# Nanobody substitutions against an archaeal HEPN domain-containing protein

Target sequence: MREEAERWLKQSKADMKTAEDCFKDGNYYASAFFCQQAVEKALKALYIIRRKDFPPRTHNLLDLSLNLSLPEEVLRVARNLTPEFIVSRYPDAAGGVPAELYDKEKTERILELTRRFFEWLKKELEAS

Starting nanobody: EVQLVESGGGLVQAGGSLRLSCVASGINIGDNTMAWYRQPPGNERDWVATILGNILMYADSVKGRFTVSRDNAKNTLYLQMNSLEPEDTATYYCWDNDNEIWGQGTLVTVSS

In silico complex, binder last:
Amino acid sequence: MREEAERWLKQSKADMKTAEDCFKDGNYYASAFFCQQAVEKALKALYIIRRKDFPPRTHNLLDLSLNLSLPEEVLRVARNLTPEFIVSRYPDAAGGVPAELYDKEKTERILELTRRFFEWLKKELEAS
Amino acid sequence: EVQLVESGGGLVQAGGSLRLSCVASGINIGDNTMAWYRQPPGNERDWVATILGNILMYADSVKGRFTVSRDNAKNTLYLQMNSLEPEDTATYYCWDNDNEIWGQGTLVTVSS
């Protein structure tokens, strides 16, 4: 189980690096996507560490965070990384291009929240 | 049991084109987030492209030259690589993000 948690953390770190690189390149939707992926993998690693069991098969960050009884600052990150805006205007394929819904300002805010999450996680893992 | 098998790699001259295939079994690729990564010799594995439903995402270094696609009837993910450069030399890996499974990789060598 520890090897699996370390694998999740390694993948989480790689996704965070990809998110930062995408932001620098103006690839804002991909940056936000990889922020969500980085946090998801980190939460699954934390689940293994805390519960000593396989993480749930969910991609829902809020569900993972609530299952772990995590503090409000983590829940806020989970809510801001949920892609509810993807389904916003049109049910068909001609509408709702997700890449056009992300701008620099929104993505920068997501990155800042994601960085605060990893600062929190580092302290949490050190206290263990 | 999920398996991903890449093919289509080889030696190609700069400016050329190549199409990689990743045949999946044990999953339905249309339901999953699928990606291509590459590992240049002596370097870490880098993200190349992701397909999530109808959303296509590309690393800046390949944007405009590479196209990710899939054929759900053949359960196959593709990477069309055009205007290849020597810097594109790498082992290319198919990745199933949902099951977290890698393929075995296919080597692409771009000569000057």

The site is mostly helical. Initially, binder W47 packs against target T18, C22 and F34, while CDR2 covers target Y29, A30 and F33. CDR3 reaches target W8 and Q37.

All structures and binding effects here are computed, not measured in a laboratory. Numbering is sequential along each chain rather than by an antibody scheme. Each trial modifies the baseline, the best binder so far, and substitutions are kept only where stated.

## Trial 1

Q: How is D to H at position 98 classified?

A: As affinity-reducing, by prediction. Binder D98, in CDR3, only grazes target H59, yet with histidine the complex cannot be placed reliably. That faint contact does not explain the loss.

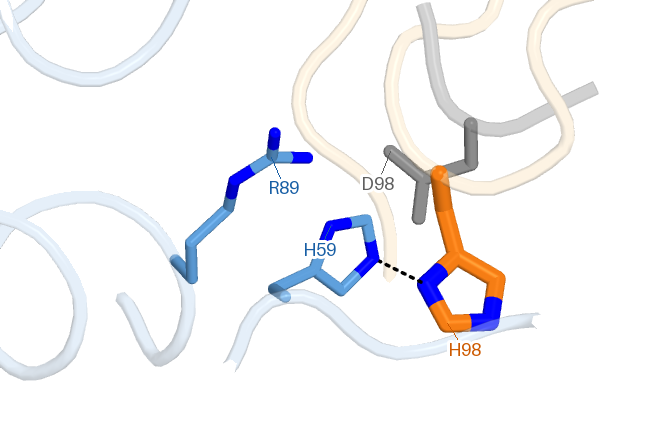
D to H at position 98 near target H59 and R89, with old side chains gray, new ones orange and target residues blue. These views use one predicted model apiece and draw its polar contacts as dashes; the text follows the consensus of the predictions, so the two can differ.

## Trial 2

Q: With T to S at position 50 and I to F at position 55, does the binder hold on differently?

A: Yes, its predicted hold is far weaker. In the baseline's CDR2, T50 brushes target F34 and I55 packs against target Y29 and P98. The variant's placement is uncertain, and this trial cannot separate the substitutions.

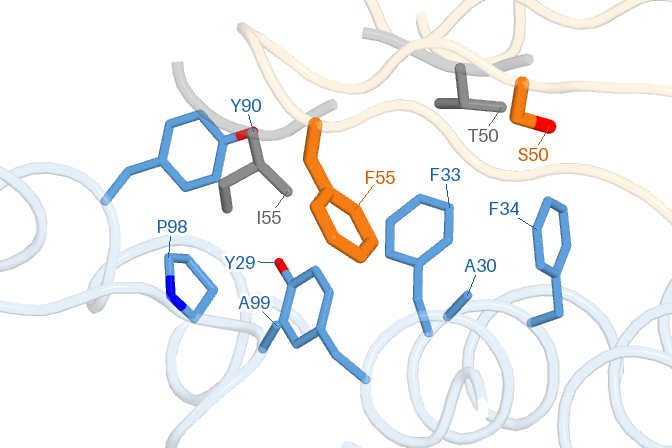
T to S at position 50 and I to F at position 55, near target Y29, F33, F34 and P98.

## Trial 3

Q: Which way does affinity move with T to D at position 33 and T to R at position 50?

A: Sharply downward in the model, with no dependable pose. Binder T33 (CDR1) and T50 lightly touch target F33 and F34, respectively. Charges may suit this aromatic patch poorly.

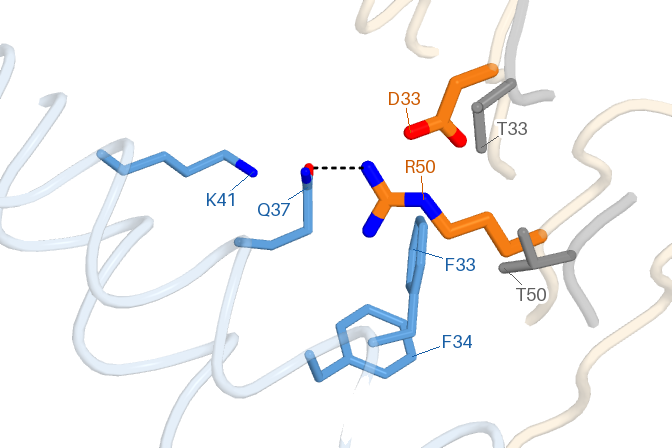
T to D at position 33 and T to R at position 50, near target F33, F34, Q37 and K41.

## Trial 4

Q: Is T to S at position 50 alone affinity-enhancing, affinity-reducing or neutral?

A: Strongly affinity-reducing, as computed. Removing one methyl group beside target F34 leaves no convincing complex, even without F55. Threonine's branched shape may matter more than its slight contact suggests.

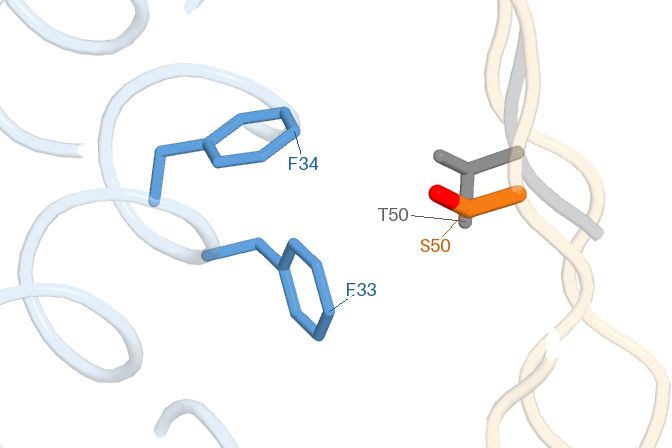
T to S at position 50, near target F33 and F34.

## Trial 5

Q: Do T to L at position 50 and D to H at position 98 alter the hold?

A: Yes, the modelled hold weakens greatly, and the pose becomes unreliable. The drop exceeds that for histidine alone, suggesting that leucine also fits poorly beside target F34.

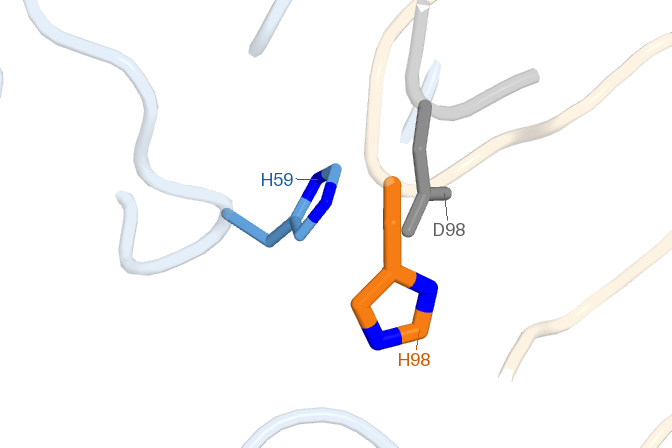
D to H at position 98, near target H59.

## Trial 6

Q: Where does affinity go with L to E at position 52?

A: Upward, the prediction says. This CDR2 position trades leucine's packing on target F33 for packing and a salt bridge with target R89. The complementary charge probably accounts for the gain. E52 joins the baseline.

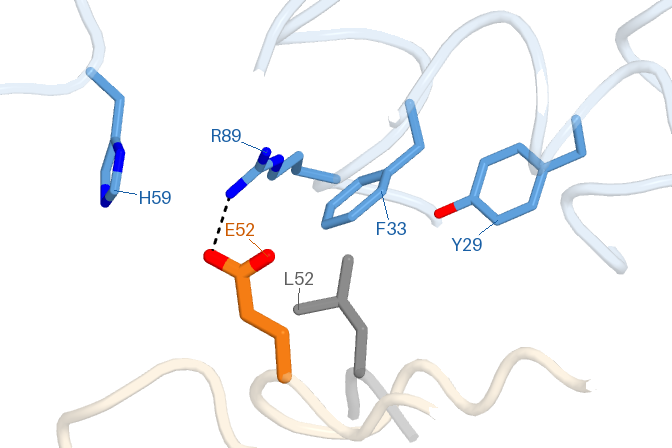
L to E at position 52, near target F33 and R89.

## Trial 7

Q: Which class fits D to G at position 98?

A: Strongly affinity-reducing, by prediction. Binder D98 now skims target W8 and R57, and glycine yields no trustworthy pose. Losing the charge or loosening the loop could be responsible.

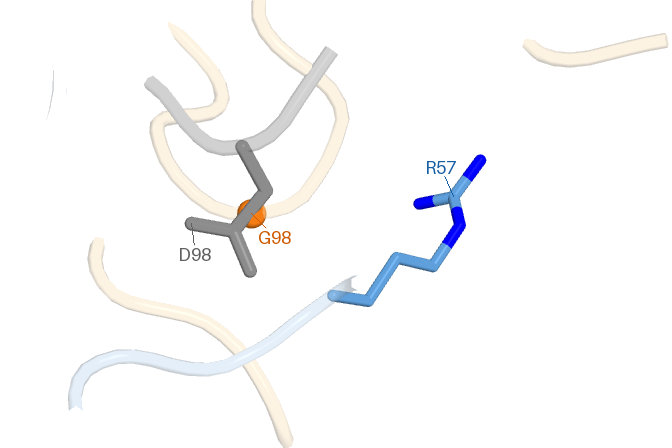
D to G at position 98, near target R57.

## Trial 8

Q: If we swap in N to R at position 54 and N to D at position 99, does the hold change?

A: Yes, it is expected to improve. In CDR3, position 99 goes from grazing target R57 to forming a salt bridge with it, and binder Y37 gains a hydrogen bond to target Q11. Position 54, in CDR2, has no lasting contact before or after. The bridge is a plausible cause, though neither substitution is tested alone. Both enter the baseline.

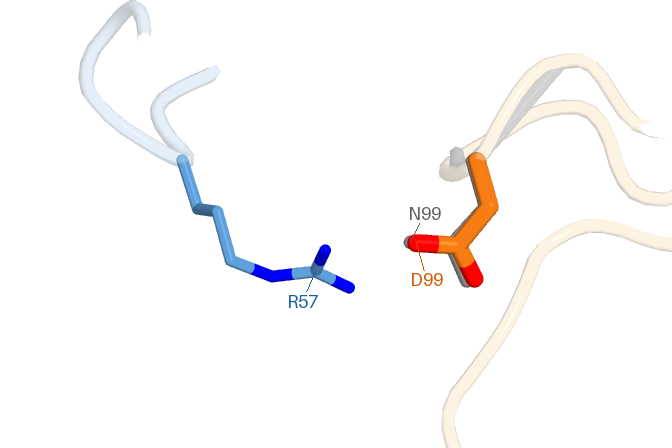
N to D at position 99, near target R57.

## Trial 9

Q: Which direction does affinity take with T to R at position 50 and D to E at position 98?

A: Steeply downward, as modelled, with placement uncertain. Baseline D98 now forms a salt bridge with target R57. Glutamate keeps the charge but lengthens it, while arginine adds bulk beside target F34. Either could be at fault.

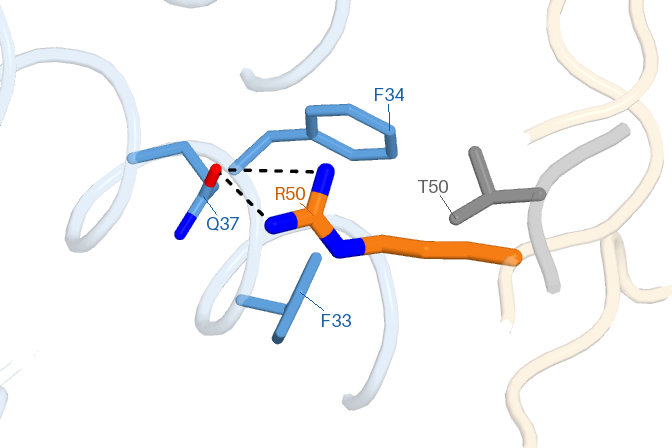
T to R at position 50, near target F33, F34 and Q37.

## Trial 10

Q: How are I to M at position 55 and Y to M at position 58 classified together?

A: Neutral, by prediction. Binder position 55 keeps packing on target Y29 and R89, exchanging P91 for F33. Position 58, also in CDR2, keeps its hydrogen bond to target N27 through the backbone, which methionine supplies equally.

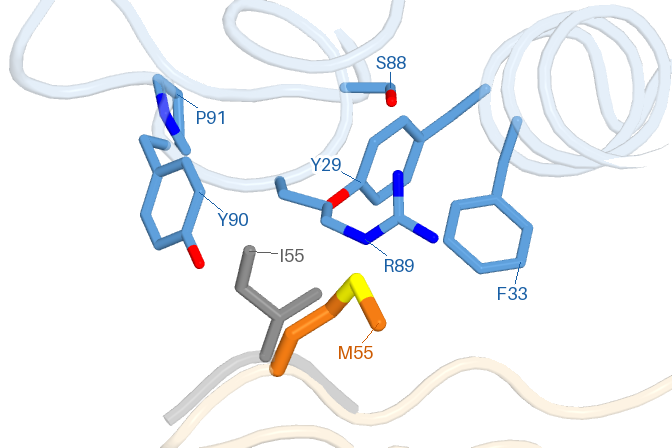
I to M at position 55, near target Y29, F33, R89 and P91.

## Trial 11

Q: Does Y to W at position 58 change the binder's hold?

A: Not really; the computed hold is similar. The backbone bond to target N27 persists, so the side chain appears secondary. Binder I55 adds packing on target S88 and P98, while binder Y37 loses its bond to target Q11.

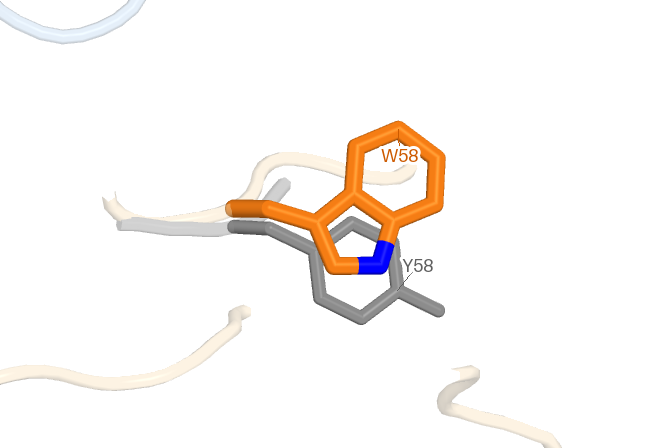
Y to W at position 58, with no target residue close enough to draw.

## Trial 12

Q: How does affinity move with E to P at position 52?

A: Far downward in the prediction, without a reliable pose. Proline cannot form glutamate's salt bridge to target R89. Since uncharged leucine is tolerated here, proline probably also distorts CDR2.

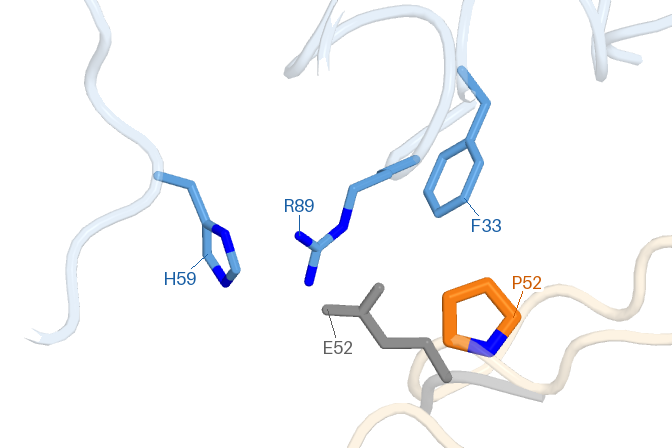
E to P at position 52, laid onto the earlier design's pose, near target F33, H59 and R89.

## Trial 13

Q: What class does I to L at position 55 fall into?

A: Neutral, as computed. Leucine retains packing on target Y29 but gives up R89 and P91. Binder E100 loses a hydrogen bond to target W8 and gains packing on target K41. Position 55's exact contacts seem adjustable.

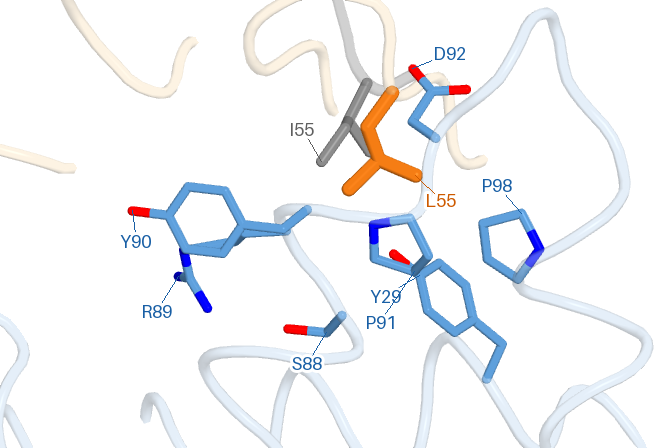
I to L at position 55, near target Y29, R89 and P91.

## Trial 14

Q: With D to Y at position 98, does the binder hold on differently?

A: Yes, it is predicted to hold far less well, with no credible pose. A bulky, neutral ring cannot replace the salt bridge to target R57, consistent with a preference for a short acid.

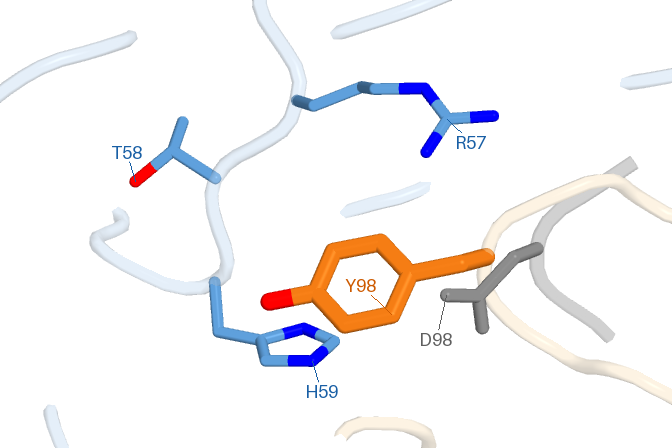
D to Y at position 98, near target R57, T58 and H59.

## Trial 15

Q: Which way does affinity go with E to L at position 100?

A: Strongly upward in the model. Glutamate, in CDR3, packs on target W8 and hydrogen-bonds to its backbone. Leucine packs on target R7, W8, Q11 and K41, and its own backbone bonds to R7. It probably suits the tryptophan ring and the nonpolar stems of those long side chains. Binder K63 gains a hydrogen bond to target N27, while binder Y37 loses its bond to target Q11. L100 joins the baseline.

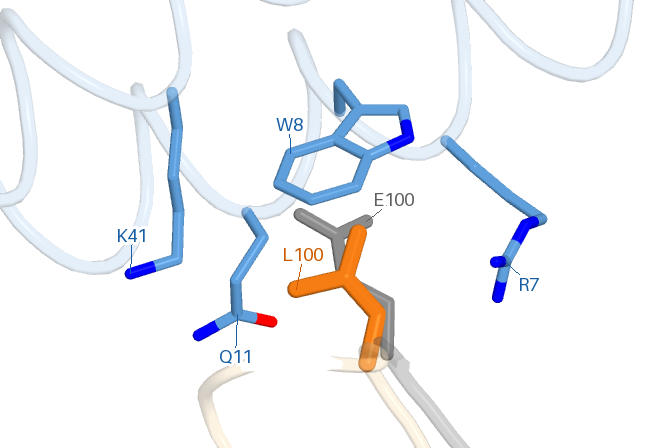
E to L at position 100, near target R7, W8, Q11 and K41.

## Trial 16

Q: How is N to R at position 97 classified?

A: Strongly affinity-reducing, by prediction, with the pose in doubt. Binder N97, in CDR3, hydrogen-bonds to target Q37 and K41. Arginine may be too long and may repel that lysine.

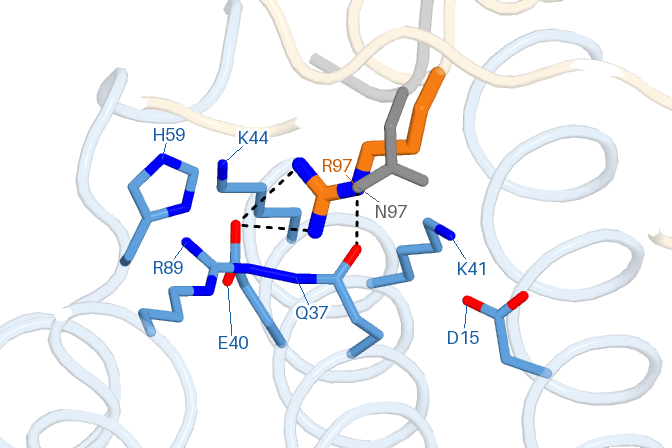
N to R at position 97, near target D15, Q37 and K41.

## Trial 17

Q: Do N to D at position 97 and L to G at position 100 affect the hold?

A: Yes, the computed hold is far weaker. Binder D97 keeps the bond to target Q37 and forms a salt bridge with K41, but sits near the target's like-charged D15. Glycine loses leucine's contacts, only brushing target W8. Binder N32 gains a hydrogen bond to target R57, and binder K63 loses its bond to target N27. Lost packing and repulsion may both contribute.

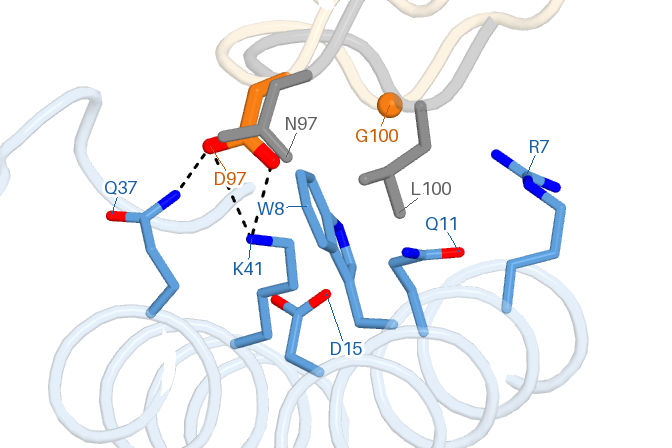
N to D at position 97 and L to G at position 100, near target W8, D15, Q37 and K41.

## Trial 18

Q: On the current baseline, where does I to L at position 55 move affinity?

A: Nowhere much, as predicted. Isoleucine packs on target Y29, S88 and P91, and leucine only on P91, again suggesting a tolerant position.

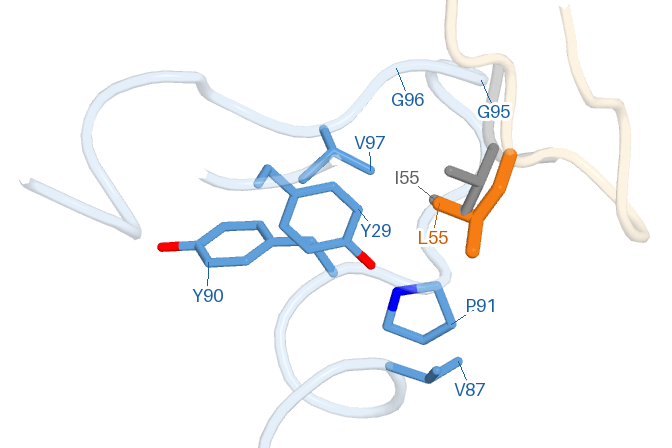
I to L at position 55, near target Y29 and P91.

## What the target wants

The best design carries E52, R54, D99 and L100. Its modelled interface is confident, and its predicted binding is far better than the starting nanobody's.

Final sequence: EVQLVESGGGLVQAGGSLRLSCVASGINIGDNTMAWYRQPPGNERDWVATIEGRILMYADSVKGRFTVSRDNAKNTLYLQMNSLEPEDTATYYCWDNDDLIWGQGTLVTVSS

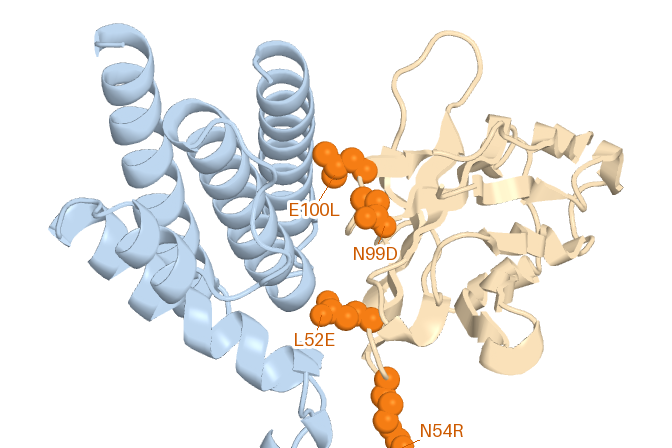
The final complex, with the target pale blue, the binder pale orange and side chains differing from the start as orange spheres.

The predictions favor nonpolar cover for the target's helices: binder W47 and M57, both left untested, around target A30, F33 and F34, and leucine at position 100 against target R7, W8, Q11 and K41. They favor small, branched threonine at binder position 50, and neutral asparagine at 97 for bonding to target Q37 and K41.

Acids are favored near the target's arginines: binder D99 pairs with R57, and D98 is best retained. Binder E52 helps when introduced beside target R89, although that bridge is not among the final model's main contacts.

Binder position 55 accepts isoleucine, leucine or methionine, and position 58 appears to contribute mainly its backbone. The predictions argue against replacing binder T50 or D98, introducing proline at 52 or arginine at 97, and combining aspartate at 97 with glycine at 100.